# A minibinder against a PTS EIIB type-4 domain-containing protein

The surface this binder covers is a helical stretch and its neighbouring loops, where exposed hydrophobic side chains lie among charged and polar ones. It belongs to a PTS EIIB type-4 domain-containing protein from Thermoanaerobacteraceae, and the binder, an 85-residue miniprotein, meets it mainly with β-strands. Nothing here comes from a binding experiment; every structure and outcome is a prediction.

Target sequence, possibly one domain of the protein: MGIIFWRVDGRLIHGQIAIAWARLLNVDEIAVISDEVVNDEFQKNLLELAVPPGVKLTVCSVKKAKKLIEKEYFKGKRTMVVFKYIKEAVQLVKEGINIPSLNIGGVYYSEGKTQYNKALSLDENDIKDLKFLKEKGVELFYQVAPMNEKEPLTKYVSL

Starting binder: MLEELKGMTLEEAIEFIERRYPNIDIPVYKRGPDGLIFLLKAKSVEEIRAMVRDEGAEAEYREFEGDKYIVLRSPSATVIIKLLE

The two are predicted to dock like this:
């Protein structure tokens, strides 16, 4: 009960893979935590269309997510959190929120990034952020889809 | 078209859109927190032009993750048209 899964996915839930995770984990709620997304009605509308029947969608900023967690908003539900960017998870940890384990599920290529695997493209800022999370005791693992093997992120990236 | 959807159930709105635009595919739709949300796929440019003409001032062009969209908004409904090539 509460937040049972933490994932970074640049496609959020549009790409069907997050839907597979939500079904496997039998979640009641998907919480998208992203300052970019909360301010973009187009992205929010696409998320609403992608959410499975019977699953609640919450979209909020990092600051709001901290408040919701501190007030036990997610207590009594099975919640999956999805960040769009690694930096959003870092911001939440800097705010004092404990993330025991973070699925680096989809960080996609863009100009300036180095590709380490199909869904794992990182720049220097991403690496700095991942090192911070590791230093804070966050387990980091690479697993795109539920049928893939769960792999420590350090298999692909020196941290 | 969007004004006519005001107050309709989801089922009524789908039937209305399908009757008005018979070449439109509505693969995804939902009642969202701020009203009805539709994702449409149009097979003809004429259908897209007709929809935009009807909603002109509320139409917005958007590119997102390699796809192109036209978004039609009202207080009660949002219609997202994914442009097929």
């Amino acid at each position: 009960m509460g937040i049972i899964f933490w994932r970074v996915d640049g496609r959020l839930i549009h790409g069907q893979i997050a839907i597979a995770w939500a079904r496997l984990l039998n979640v009641d709620e998907i919480a998208v935590i992203s300052d970019e997304v909360v301010n973009d009605e187009f992205q929010k509308n696409l998320l609403e269309l992608a959410v499975p029947p019977g699953v609640k969608l919450t979209v909020c900023s990092v600051k709001k997510a901290k408040k919701l967690i501190e007030k036990e908003y997610f207590k009594g539900k099975r919640t999956m959190v999805v960040f769009k960017y690694i930096k959003e998870a870092v911001q939440l940890v800097k705010e004092g929120i404990n993330i025991p384990s973070l699925n680096i599920g989809g960080v996609y290529y863009s100009e300036g990034k180095t590709q380490y695997n199909k869904a794992l493209s990182l720049d220097e800022n991403d690496i700095k952020d991942l090192k911070f999370l590791k230093e804070k005791g966050v387990e980091l693992f690479y697993q795109v889809a539920p049928m893939n093997e769960k792999e420590p992120l350090t298999k692909y990236v020196s941290l | 078209m969007l004004e006519e959807l005001k107050g309709m159930t989801l089922e009524e709105a789908i039937e209305f859109i399908e009757r008005r635009y018979p070449n439109i595919d509505i693969p995804v739709y939902k009642r969202g927190p701020d009203g009805l949300i539709f994702l449409l796929k149009a097979k003809s440019v004429e259908e897209i032009r007709a929809m935009v003409r009807d909603e002109g001032a509320e139409a917005e062009y958007r590119e997102f993750e390699g796809d192109k969209y036209i978004v039609l908004r009202s207080p009660s409904a949002t219609v997202i048209i994914k442009l097929l090539e």

At the outset, binder R62, F64, Y69 and V71 gather around target F42, and R62 also forms a salt bridge with target D40. Further along the helix, binder V28 and I37 cover target L49, while binder K30 holds target E48 through a salt bridge and a backbone hydrogen bond.

All changes are made in the binder. Each trial is compared with the parent sequence, meaning the best design up to that point.

## Trial 1: F38->Y and F64->L

This pair is predicted to diminish binding sharply. On strand 2, the added hydroxyl of Y38 brings no lasting contact, where phenylalanine grazed target L49. On strand 3, the smaller L64 keeps target F42 and Q43 but gives up H14 and L46.

Binder Y29, E65 and Y69 pick up contacts, but V28 leaves target L49 and K30 loses its hold on target E48. Losing that polar anchor may be the main cost, though neither change can be singled out.

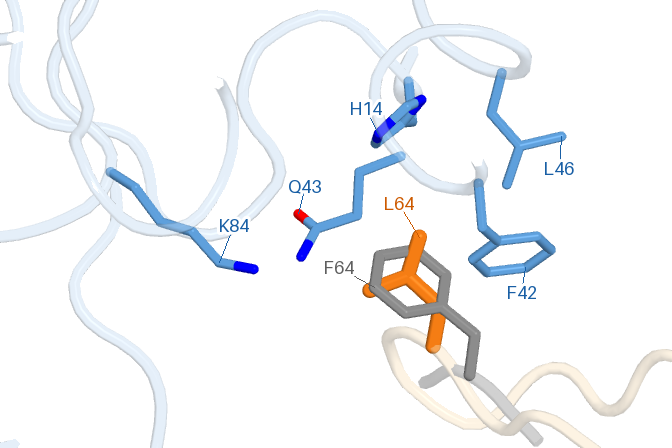
F64->L beside target H14, F42, Q43 and L46, with the old side chain gray, the new one orange and target residues blue. The close-ups each come from a single predicted structure, whose polar contacts are dashed; the discussion ignores those that don't recur across predictions.

## Trial 2: F64->L and V71->I

With V71->I as the partner of F64->L, predicted binding is about the same, and the parent sequence stays. L64 again keeps only target F42 and Q43, and I71 on strand 4 rests against F42 as valine did. Binder R73 gains a hydrogen bond to target N45, and binder I80 reaches target L46. Leucine therefore seems tolerable at 64, which casts suspicion on F38->Y in the first trial.

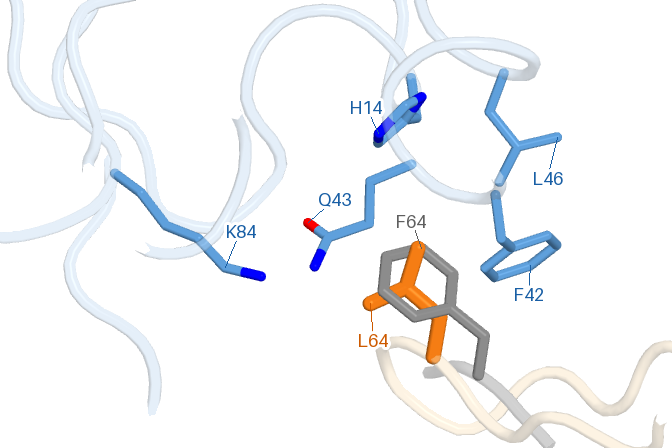
F64->L with target H14, F42, Q43, L46 and K84.

## Trial 3: P33->E and I37->V

A large drop in predicted binding follows these changes, and the binder can no longer be placed reliably. In the parent sequence, loop residue P33 leans on target E48, and I37 on strand 2 spans target N45, E48 and L49. Glutamate could repel E48 and loosen the loop, while valine offers less surface for packing. Either might be responsible.

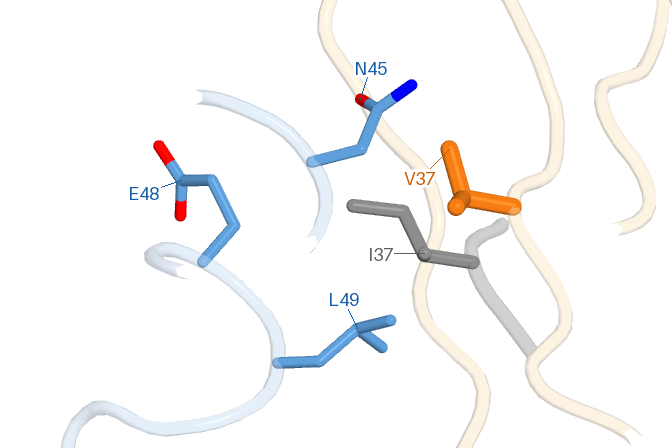
I37->V with target N45, E48 and L49.

## Trial 4: D34->N and E65->Q

Replacing these two loop acids with amides leaves predicted binding essentially unchanged. N34 removes a like-charge encounter with target E41. Q65 hydrogen-bonds to the backbone of target G10 and lies against R11, both of which glutamate only brushed. The contacts look more favorable, yet they bring no clear gain, and neither change is kept.

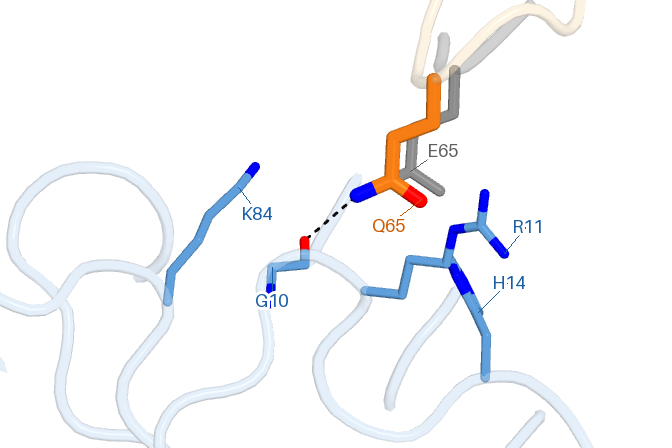
E65->Q with target G10, R11, H14 and K84.

## Trial 5: I37->L and K41->F

Together, these strand 2 changes are predicted to boost binding. L37 covers target N45, E48 and L49, as isoleucine did, and binder position 41 has no persistent target contact as either lysine or phenylalanine. Around them, binder K30 adds packing against target E48, and binder R73 and I80 engage target N45.

Leucine's different branching may seat the sheet better, or F41 may act through the binder's fold; the trial cannot separate them. Both enter the parent sequence.

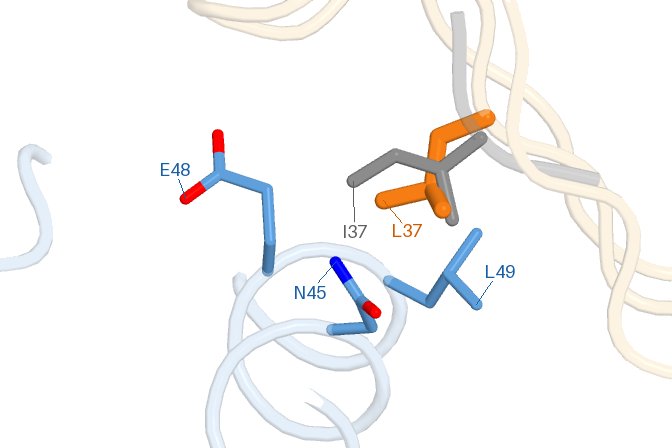
I37->L with target N45, E48 and L49.

## Trial 6: F64->L and E65->N

Predicted binding holds roughly level with this pair. L64 relinquishes target H14 and L46, but binder Y69 takes up L46, perhaps compensating for the missing ring. N65 settles against target R11, while binder P33 and I80 lose touch with target E48 and N45, respectively. The parent sequence is retained.

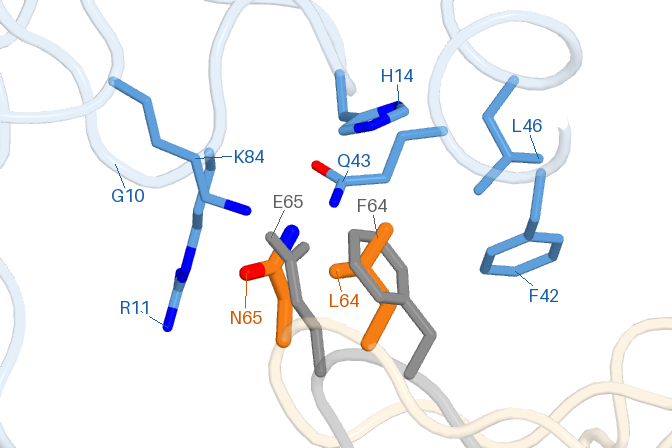
F64->L and E65->N with target G10, R11, H14, F42, Q43 and L46.

## Trial 7: V28->Y and L39->H

These changes are predicted to diminish binding. Valine on strand 1 sits against target L49, whereas the larger Y28 only skims it. On strand 2, H39 makes glancing contact with target L46 and L49, where leucine grazed L49. Bulky, partly polar rings may be a poor match for this aliphatic patch.

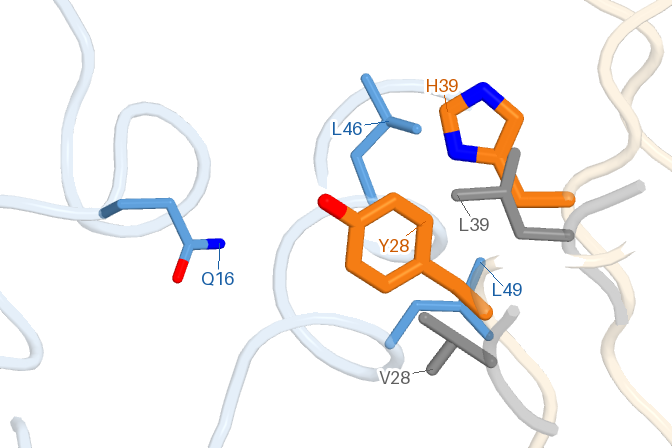
V28->Y and L39->H with target Q16, L46 and L49.

## Trial 8: K30->I and R73->M

Exchanging both basic residues for hydrophobic ones is predicted to diminish binding greatly, leaving no dependable model of the complex. In the parent sequence, K30 on strand 1 binds both the carboxylate and the backbone of target E48, and R73 on strand 4 hydrogen-bonds to target N45. Neither new side chain can supply those bonds, which plausibly help align the sheet with the helix.

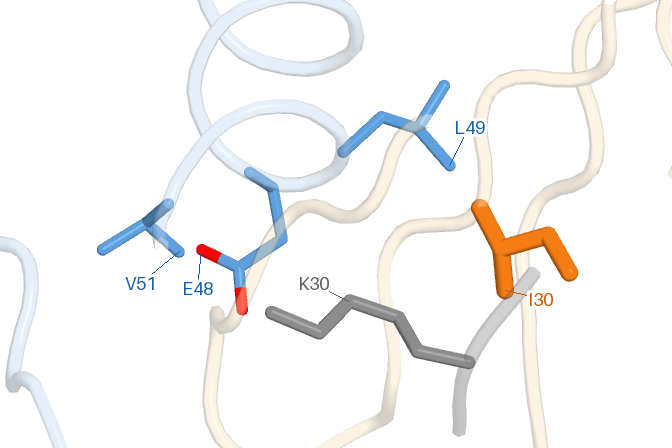
K30->I with target E48, L49 and V51, the variant laid onto the earlier design's pose.

## Trial 9: E65->N and T78->V

This combination makes little difference to predicted binding and is not carried forward. N65 stays at the fringe of target R11 and H14. On strand 5, V78 grazes target N45 just as threonine did, suggesting that the hydroxyl contributes little. Binder I80 slips off N45 without evident cost.

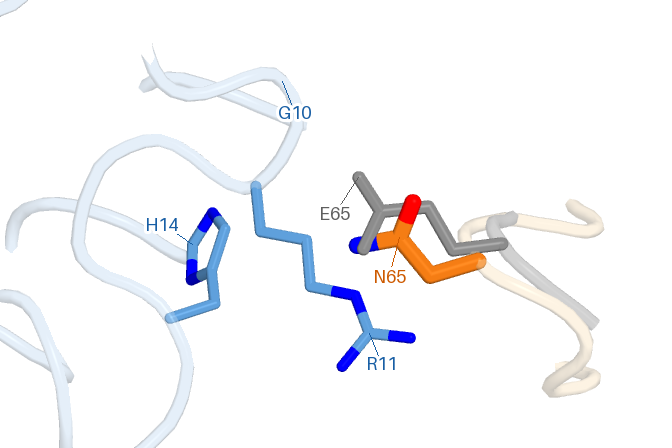
E65->N with target G10, R11 and H14.

## Trial 10: K30->R and L39->E

Here predicted binding falls steeply, and the binder's position becomes uncertain. Arginine preserves the charge at 30, but its broad guanidinium may not reproduce lysine's fit against target E48. Glutamate at 39 puts a charge where leucine bordered hydrophobic target L49. With both changed at once, arginine alone cannot be ruled out as a substitute.

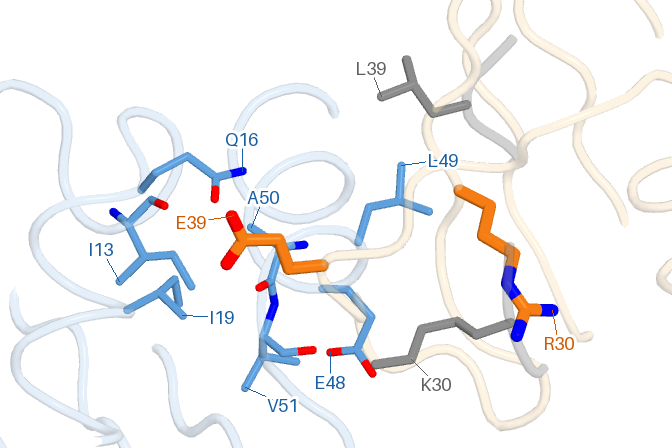
K30->R and L39->E with target residues including E48, L49, A50 and V51, the variant laid onto the earlier design's pose.

## Trial 11: V28->A and F64->L

Shrinking these two side chains is predicted to boost binding, and both changes join the parent sequence. A28 still reaches target L49. L64 keeps target H14, F42 and Q43, leaving L46 to binder Y69. Binder E65 gains target R11, while binder P33 and L37 release target E48.

F64->L gave no gain with earlier partners, so alanine may be letting the sheet settle more comfortably over L49. It is never tested alone, however.

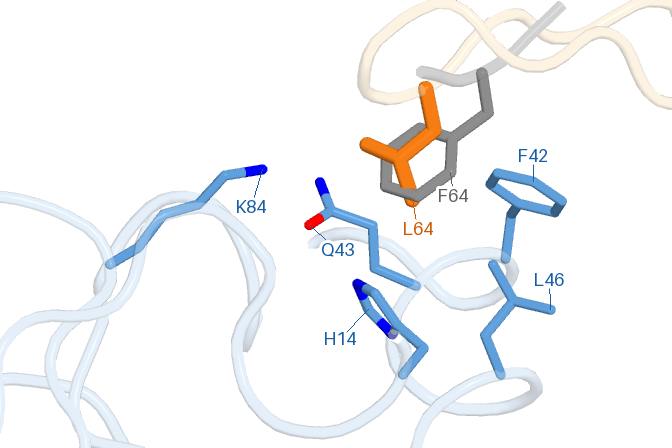
F64->L with target H14, F42, Q43, L46 and K84.

## Trial 12: R73->Y and T78->E

The pair is predicted to diminish binding severely. Y73 loses arginine's hydrogen bond to target N45 and finds no stable replacement. E78 forms its own bond to N45, but binder K30 stops packing against target E48. Removing a positive charge and adding a negative one near target E41 and E48 may outweigh the new bond.

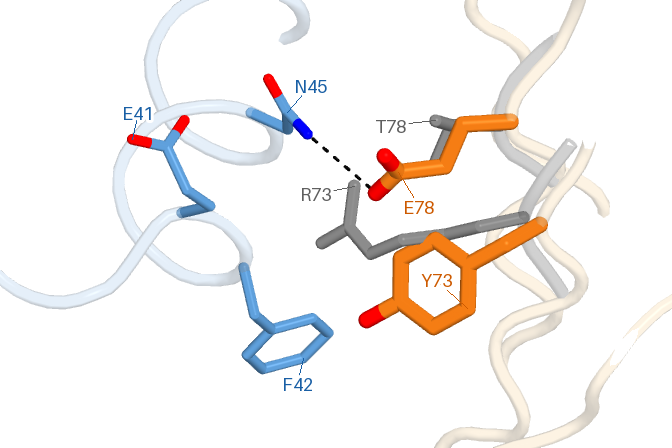
R73->Y and T78->E with target E41, F42 and N45.

## Trial 13: R62->I and T78->S

Binding is predicted to diminish markedly with these changes. I62 on strand 3 still contacts target F42 but cannot form the salt bridge to D40, while S78 remains marginal at target N45. Binder L37 regains target E48, yet R73 loses its bond to target N45, and K30 and L64 shed some packing. The missing salt bridge is the likelier cause, since position 78 is only lightly engaged.

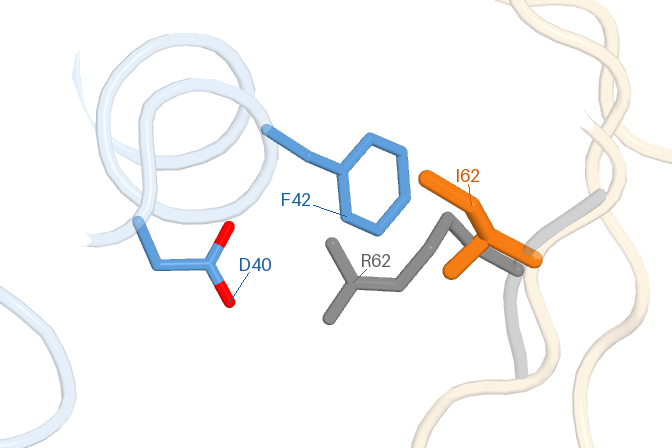
R62->I with target D40 and F42.

## Trial 14: A28->W and L39->Y

Introducing these aromatics is predicted to diminish binding by a wide margin. Both rings lie against target L49, and W28 adds a hydrogen bond to its backbone, while binder K30 loses its packing against target E48. The added contacts do not explain the result. Crowding is a reasonable guess, consistent with the earlier rings at these positions.

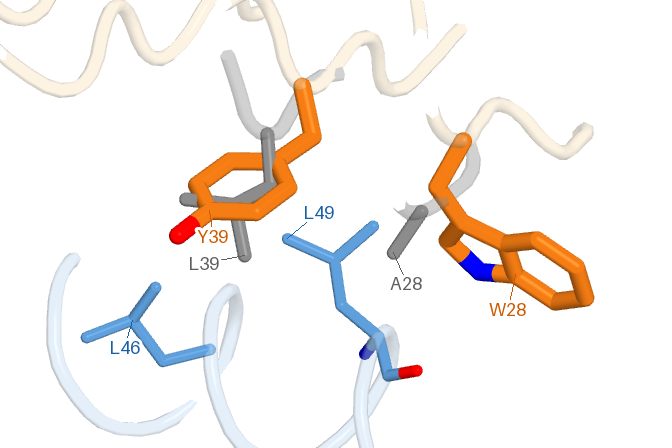
A28->W and L39->Y with target L46 and L49.

## Trial 15: E18->R and E65->N

These changes are predicted to boost binding, and both are kept. Position 18, on helix 1, has no sustained target contact before or after. N65 merely brushes target G10, R11 and H14, where glutamate rested against R11, and binder L64 loses H14.

Again the contacts offer no explanation. E65->N was neutral with other partners, so R18 may matter, perhaps because a more positive binder suits the site's acidic residues.

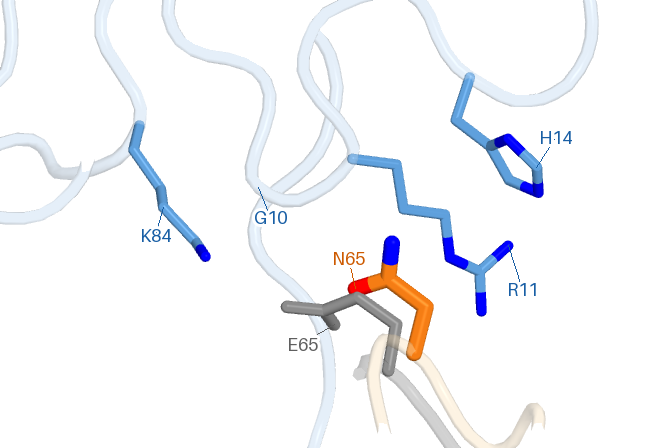
E65->N with target G10, R11, H14 and K84.

## The final design

The best design overall carries E18->R, V28->A, I37->L, K41->F, F64->L and E65->N. It is predicted to bind far better than the starting binder, with a confidently modelled interface.

Final binder: MLEELKGMTLEEAIEFIRRRYPNIDIPAYKRGPDGLLFLLFAKSVEEIRAMVRDEGAEAEYRELNGDKYIVLRSPSATVIIKLLE

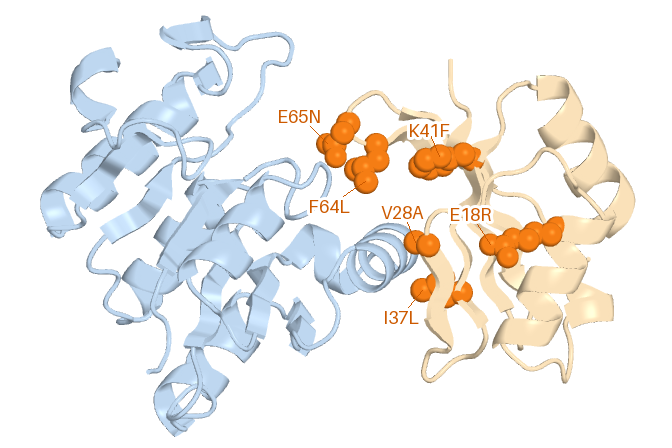
The whole final complex, with the target pale blue, the binder pale orange and the side chains that differ from the start as orange spheres.

## What this target wants

The predictions favor hydrophobic cover over the target helix. Binder L64, Y69, V71 and I80 surround target F42, with Y69 and I80 also covering L46. Target L49 is best served by compact aliphatic side chains, here a small A28 beside L37.

They also favor long basic side chains at the polar anchors: binder K30 for target E48, R62 for target D40 and R73 for target N45. Every variant that replaces one of these fares much worse, though always alongside a second change. Binder positions 34 and 65 appear more forgiving.

The changes to avoid, on this paired evidence, are rings at binder positions 28 and 39, new acids at 33, 39 or 78, and probably tyrosine at 38 or valine at 37. Extra contacts alone do not improve predicted binding; the favored designs refine the hydrophobic fit while keeping the polar anchors in place.